# Antibody variants against an Enterococcus DUF1659 protein

The starting design was an antibody Fv modelled against a DUF1659 domain-containing protein from Enterococcus. All structures and binding outcomes here were computed, and none was measured.

Target sequence: MIQKLSTKLQVQLSVPGVEKLKKITFSNVVDNPEEAEIIKLGEIMTELDQDDTLLDGVIITSQSRVTKN

Starting design: VH: QVQLVQSGAEVKKPGASVKVSCKASGYTFTDYILHWVRQAPGQGLEWMGYIKPNRGKASYHQNFKDRVTMTRDTSISTAYMELSRLRSDDTAVYYCARDGPGGDGISGLDIWGQGTTVTVSS VL: DIVMSQSPSSLSASVGDRVTITCKSSQSISSLLLLQLLRAWYQQKPGKSPKLLIYWASNRVSGVPDRFSGSGSGTDFTLTISSLQPEDFATYYCQQLLKDLTFGQGTKLEIK

Co-folded model of the target and the binder:
Amino acid sequence: MIQKLSTKLQVQLSVPGVEKLKKITFSNVVDNPEEAEIIKLGEIMTELDQDDTLLDGVIITSQSRVTKN
Amino acid sequence: QVQLVQSGAEVKKPGASVKVSCKASGYTFTDYILHWVRQAPGQGLEWMGYIKPNRGKASYHQNFKDRVTMTRDTSISTAYMELSRLRSDDTAVYYCARDGPGGDGISGLDIWGQGTTVTVSS
Amino acid sequence: DIVMSQSPSSLSASVGDRVTITCKSSQSISSLLLLQLLRAWYQQKPGKSPKLLIYWASNRVSGVPDRFSGSGSGTDFTLTISSLQPEDFATYYCQQLLKDLTFGQGTKLEIK
């Protein structure tokens, strides 16, 4: 039996010329979020950040547990 | 300490303008968006708009777009909201409030100014 | 415009009660992810500035007691206080953080 435990999203934002990424973490996210919706979340976070910030990407972290009957 | 300190109470006549200031301290002013929210007596919270301090760009709620101007002076870490053509129903407490997702990944209005009472009466 | 409808508009309760405040968005967006994540709850006591309690639907601000929790499904989301304390009597506002930042009309929580 496979039991989904958690999903996290980390939105990563960049500023041109700066190597360090700004990271925004969302915990307890719905299971198996759609790629298009993840990108839209990233775009909203970029729009709400200061100007010149760009969406670099989003890391998806999922945990599941497998047990025997 | 992180805080927002606003200018004092104002009494205005209909048709006048008011300019409320909001001075930030304890954090990097240009890293966070500042919102303006008002509350009429006995009423709920009404979002007016925000300003992005690093370049001074603002976004206004449609209901205020023709009458509100939001500006800032980064050299003194201060934001301003000016509301023109005042009416009696503009009587309210006006708040500035900081929005992360700037530095620490918190979103929502996590730090609020103490409020500025604006009274518009004939 | 997005309308945020809170229910109830006022509520009388006793210390120790479990209370639930519901907020509905008029937004017709079907994105479960965005609706789940872009929500906040505020507490306001008379004569004071609002205080952020819950951000991104379910995250408590540091220092907010464990008895406060946020959850939601679709266009509905809730604030729950599991065991009401004397200091919790206040007005509560929801907020959706999508296009326009819109507050609910508030729920006044009073001691019975």

With each chain numbered sequentially, light-chain CDR-L1 lay against the target helix bearing Glu37, Leu41 and Ile44, and reached across to target Phe26 and Val29. Heavy-chain CDR-H2 met the acidic stretch from target Glu47 to Asp52.

## CDR-L1 and the target helix

The first variant, light-chain Leu32→Lys + Leu97→Phe, improved predicted binding. Neither leucine had held a stable contact. Lys32 now rested against target Val30 and hydrogen-bonded through its backbone to Glu37, while Phe97 reached target Leu48. Either could have supplied the gain, and both were carried forward in the working design.

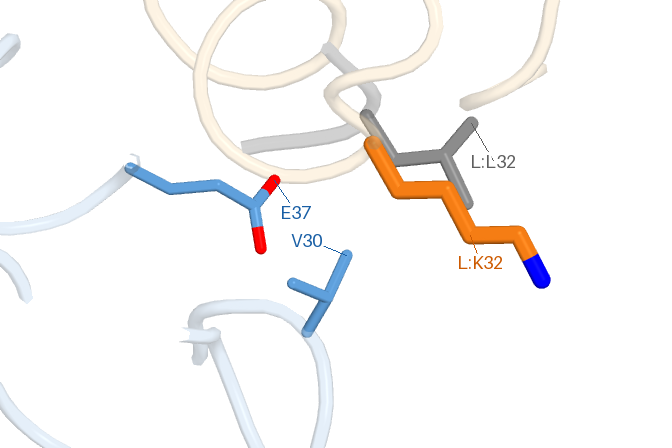
Light-chain Leu32→Lys beside target Val30 and Glu37, with the old side chain gray, the new one orange and target residues blue. Only one of the repeated predictions is pictured each time, with dashes for its possible hydrogen bonds; some don't hold up in repeat predictions, and the text doesn't count them.

With heavy-chain Lys52→Tyr + light-chain Leu33→Asn + Phe97→Trp, expected affinity was lower. Leu33 had filled a largely hydrophobic pocket including target Leu9, Val29, Ile38 and Leu41; polar Asn33 only grazed Glu37 and Lys40. Tyr52 lost the salt bridge to target Asp51, Trp97 stayed on Leu48, and the antibody shifted. No single cause was isolated.

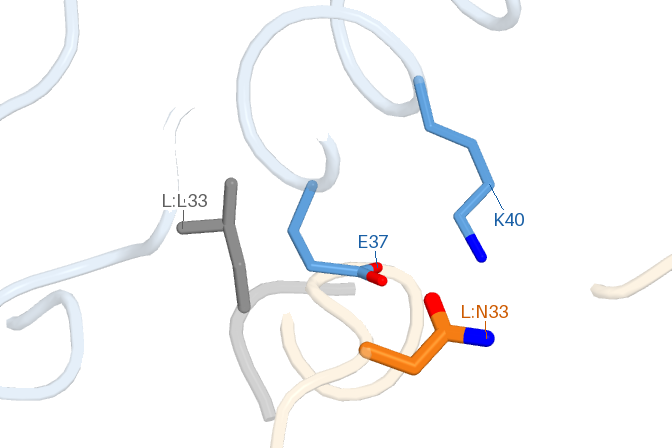
Light-chain Leu33→Asn near target Glu37 and Lys40, with the old binder superimposed on the new pose.

The modelled complex suggested that light-chain Leu33→Ile alone loosened binding relative to the working design. Isoleucine still touched target Pro33, Glu37 and Ile38 but no longer Leu9, Val29, Val30 or Leu41. Branching nearer the backbone probably suited the pocket less well.

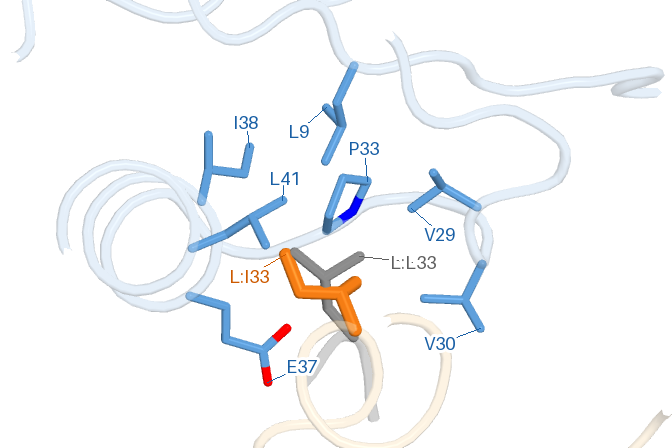
Light-chain Leu33→Ile among target Leu9, Val29, Pro33, Ile38 and Leu41.

Predicted binding after light-chain Gln36→Asn was reduced. Glutamine had hydrogen-bonded to the backbone of target Asn28 and Val30. Asparagine merely brushed Val30, apparently too short to deliver the same amide group.

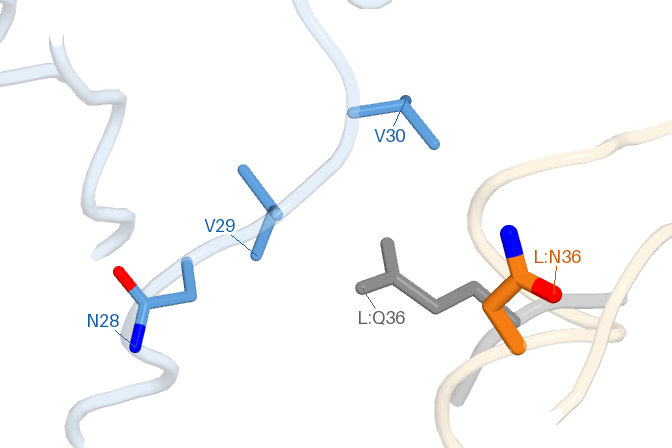
Light-chain Gln36→Asn beside target Asn28, Val29 and Val30.

Once light-chain Leu33→Arg was in the sequence, computed affinity was lower. Arginine touched target Val30 and gained a hydrogen bond to the Asp31 backbone, but most pocket contacts disappeared and the antibody moved. Its charge was presumably hard to bury.

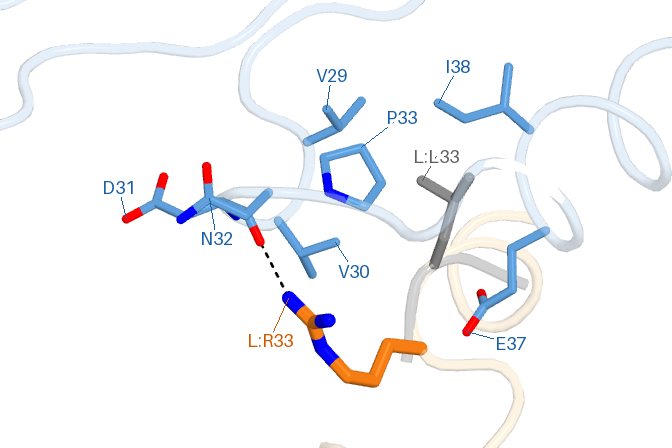
Light-chain Leu33→Arg near target Val30, Asp31, Glu37 and Ile38.

## Both chains at the edges of the site

Modelling indicated that heavy-chain Arg55→Ser + light-chain Ser31→Tyr + Lys32→Leu weakened binding. Ser55 exchanged a salt bridge with target Asp52 for a hydrogen bond to Asp51, and Tyr31 held target Glu37 only through its own backbone. Leu32 kept lysine's contacts. Removing positive charge near an acidic surface may have contributed.

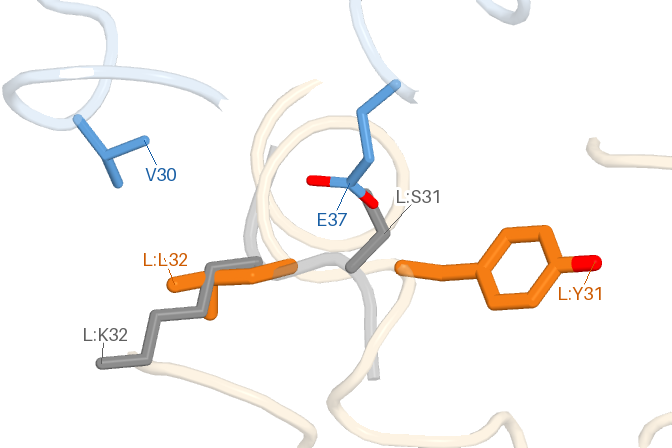
Light-chain Lys32→Leu + Ser31→Tyr beside target Val30 and Glu37.

Binding after heavy-chain Ile33→Leu + light-chain Gln36→Lys + Phe97→Glu was predicted to fall. The heavy-chain leucine preserved contact with target Leu48. However, Lys36 lost glutamine's bonds to the target backbone, and charged Glu97 scarcely reached Leu48, making the light-chain replacements the likelier causes.

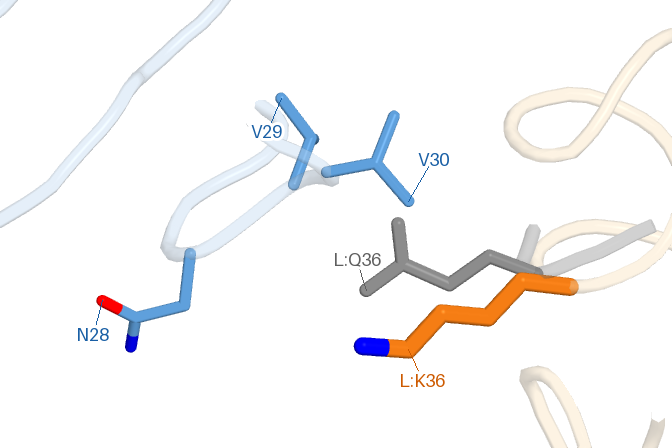
Light-chain Gln36→Lys beside target Asn28, Val29 and Val30.

With heavy-chain Arg55→Ser + Asp104→Gly + light-chain Ser31→Tyr, expected affinity was lower. The salt bridge to target Asp52 vanished again, Gly104 had no side chain to lay against target Phe26, and Tyr31 lacked serine's hydrogen bond to Glu37. These losses could not be weighed separately.

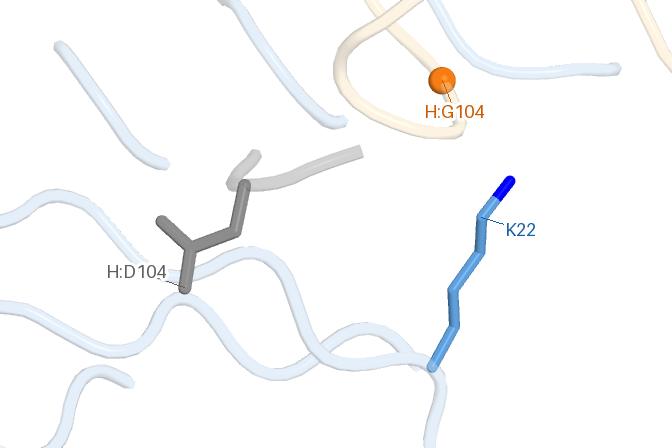
Heavy-chain Asp104→Gly near target Lys22, with the old binder superimposed on the new pose.

The modelled complex suggested that heavy-chain Ile33→Leu + Gly102→Leu + light-chain Ser31→Asn tightened binding. Like serine, Asn31 engaged target Glu37, with its hydrogen bond going to the backbone. Heavy-chain Leu33 only skimmed target Leu48 and Gln50, and Leu102, like glycine, made no lasting contact. Elsewhere, heavy-chain Asn54 gained hydrogen bonds to target Gln50 and Asp51, so the benefit may have been partly indirect. All three replacements entered the working design.

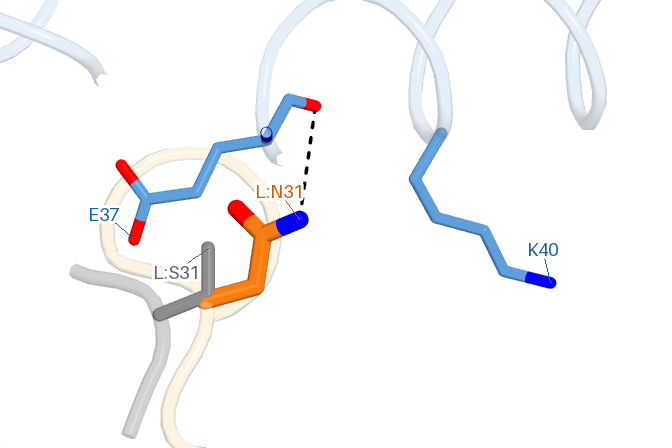
Light-chain Ser31→Asn beside target Glu37 and Lys40.

## The hydrophobic pocket and the acidic loop

Predicted binding after light-chain Leu33→Phe was sharply reduced. The ring kept most pocket contacts but lost target Ile38, while neighbouring light-chain Asn31 lost its bond to target Glu37 and Lys32 came off target Val30. The extra bulk may have unseated the loop, although the contacts only partly explained so large a drop.

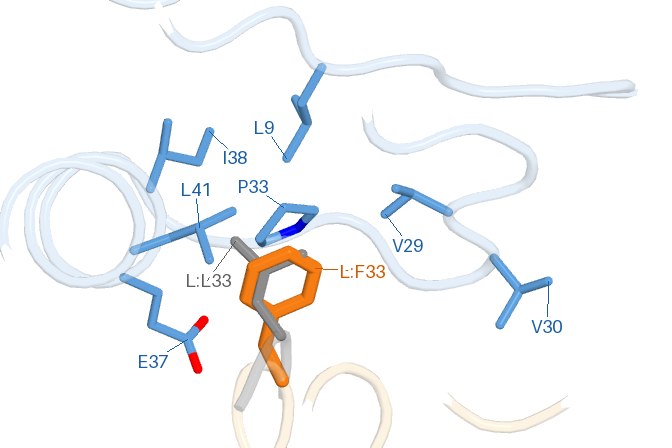
Light-chain Leu33→Phe among target Leu9, Val29, Glu37, Ile38 and Leu41.

Once heavy-chain Lys52→Asp was introduced, computed affinity was lower. Lysine had hydrogen-bonded to the backbone of target Glu47 and Asp49, whereas aspartate made only glancing contact with Gln50. Short and negatively charged, it could not donate those bonds and was probably repelled by the acidic loop.

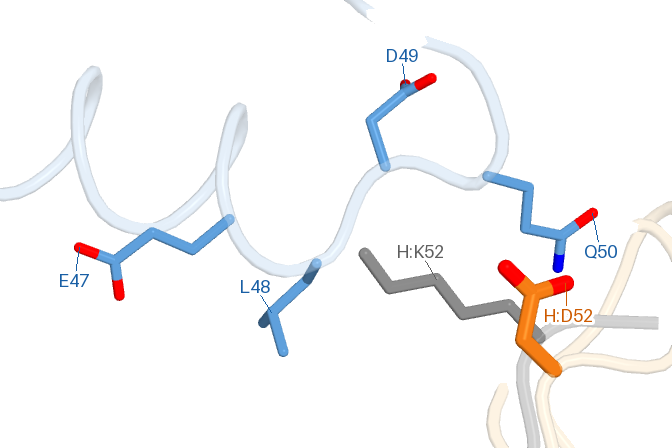
Heavy-chain Lys52→Asp beside target Glu47, Leu48, Asp49 and Gln50.

Modelling indicated that light-chain Asn31→Ser + Leu34→Tyr greatly loosened binding. Ser31 lost the bond to the target Glu37 backbone, and Tyr34 lay on target Lys40 and Leu41 where leucine had met Ile44. Heavy-chain Asn54 also lost its hydrogen bonds to the acidic loop. The larger ring may have disturbed the fit, but it was not tested alone.

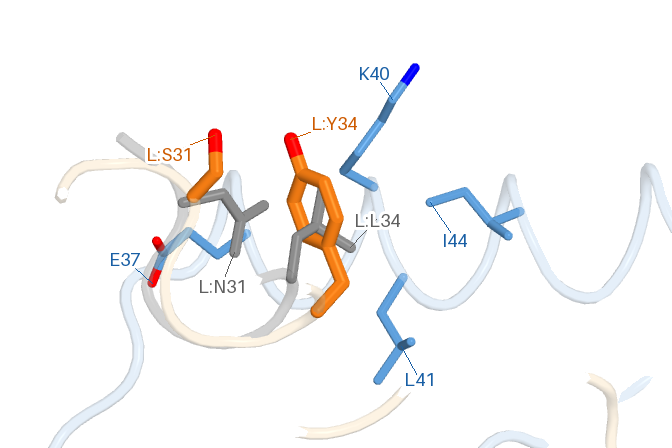
Light-chain Leu34→Tyr + Asn31→Ser along target Glu37, Lys40, Leu41 and Ile44.

## The heavy-chain rim and the helix face

Predicted binding after heavy-chain Thr30→Tyr was essentially unchanged. Threonine had only grazed target Gln50, and tyrosine found no consistent partner, as might be expected at a peripheral position. The working design kept threonine.

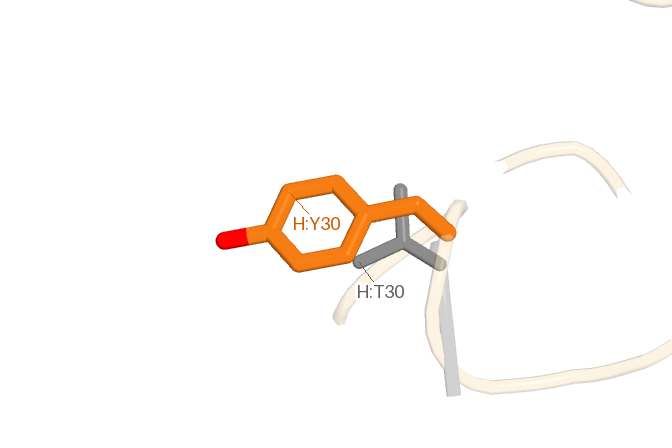
Heavy-chain Thr30→Tyr, with no target residue near enough to draw.

With heavy-chain Gly105→Ser + light-chain Leu33→Phe + Leu37→Met, expected affinity was much lower. Phe33 missed target Leu9 and Ile38, Met37 kept target Phe26 but traded Leu41 for Val29, and Ser105 lost glycine's faint touch on Leu48. Phenylalanine had been costly alone and probably accounted for much of the decline.

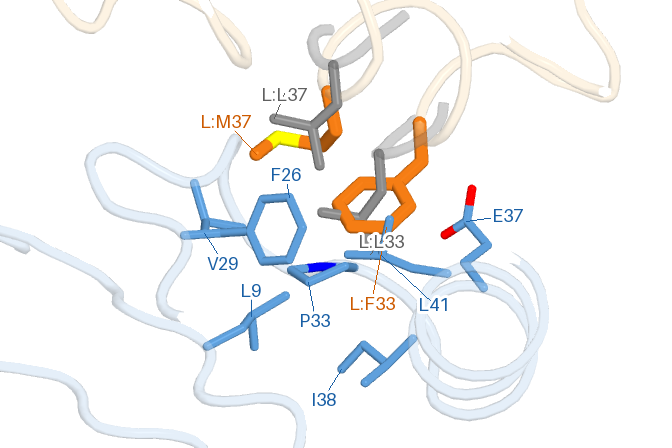
Light-chain Leu33→Phe + Leu37→Met among target Leu9, Phe26, Val29, Ile38 and Leu41.

The modelled complex suggested that light-chain Leu38→Phe tightened binding. Leucine had no persistent contact in the working design, whereas the larger ring reached target Leu41, plausibly covering more of the hydrophobic helix face. Heavy-chain Leu102 also gained contact with target Ile24. The replacement was carried forward.

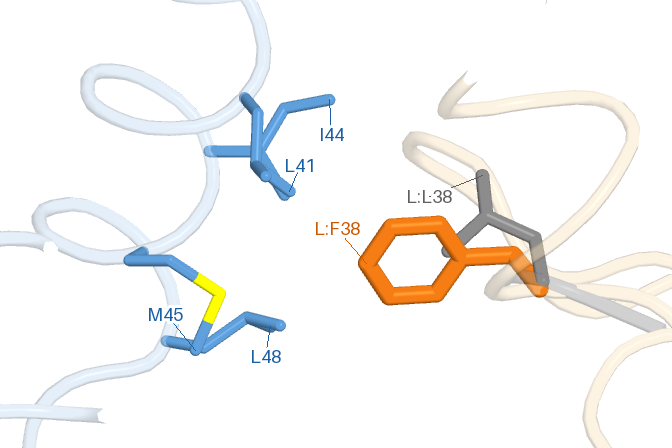
Light-chain Leu38→Phe beside target Leu41, Ile44, Met45 and Leu48.

Binding after heavy-chain Lys52→Gln + Asn54→Leu + light-chain Gln36→His was predicted to decline. Gln52 bonded to the backbone of target Glu47 and Leu48 but lost Asp49, and Leu54 gave up the bond to target Asp51. His36 stayed against target Val29 and Val30 without glutamine's hydrogen bonds. Much of the packing survived, which pointed to the lost polar interactions.

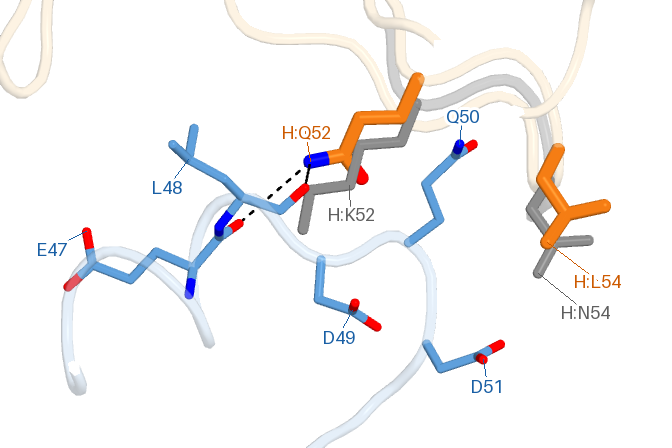
Heavy-chain Lys52→Gln + Asn54→Leu along target Glu47 to Asp51.

## The whole interface

The best design combined heavy-chain Ile33→Leu + Gly102→Leu with light-chain Ser31→Asn + Leu32→Lys + Leu38→Phe + Leu97→Phe. Its interface was modelled with confidence, and its predicted binding was far better than the starting design's.

Best design: VH: QVQLVQSGAEVKKPGASVKVSCKASGYTFTDYLLHWVRQAPGQGLEWMGYIKPNRGKASYHQNFKDRVTMTRDTSISTAYMELSRLRSDDTAVYYCARDGPLGDGISGLDIWGQGTTVTVSS VL: DIVMSQSPSSLSASVGDRVTITCKSSQSISNKLLLQLFRAWYQQKPGKSPKLLIYWASNRVSGVPDRFSGSGSGTDFTLTISSLQPEDFATYYCQQFLKDLTFGQGTKLEIK

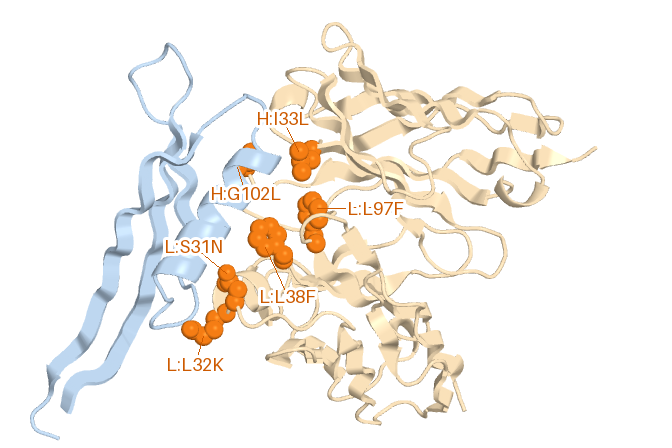
The whole final complex, with the target pale blue, the binder pale orange and side chains that differ from the start as orange spheres.

The predictions favored a closely fitted hydrophobic centre. Light-chain Leu33 filled the pocket around target Leu9, Val29 and Ile38, while light-chain Leu34, Leu37 and Phe38 covered target Phe26, Leu41 and Ile44. Light-chain Phe97 and heavy-chain Leu33 and Leu102 gathered around target Leu48. Of the retained replacements, only Phe38 was tested alone.

Around that centre, the predictions favored polar side chains with suitable reach: light-chain Gln36 for the backbone of target Asn28 and Val30, light-chain Asn31 and Lys32 at target Glu37, and heavy-chain Lys52, Asn54 and Arg55 along the acidic loop. They argued against isoleucine, arginine and especially phenylalanine at light-chain position 33, a shorter amide at light-chain position 36, and negative charge at heavy-chain position 52. Tyrosine at light-chain position 31 or 34 also looked unfavorable, though that evidence came only from combined replacements.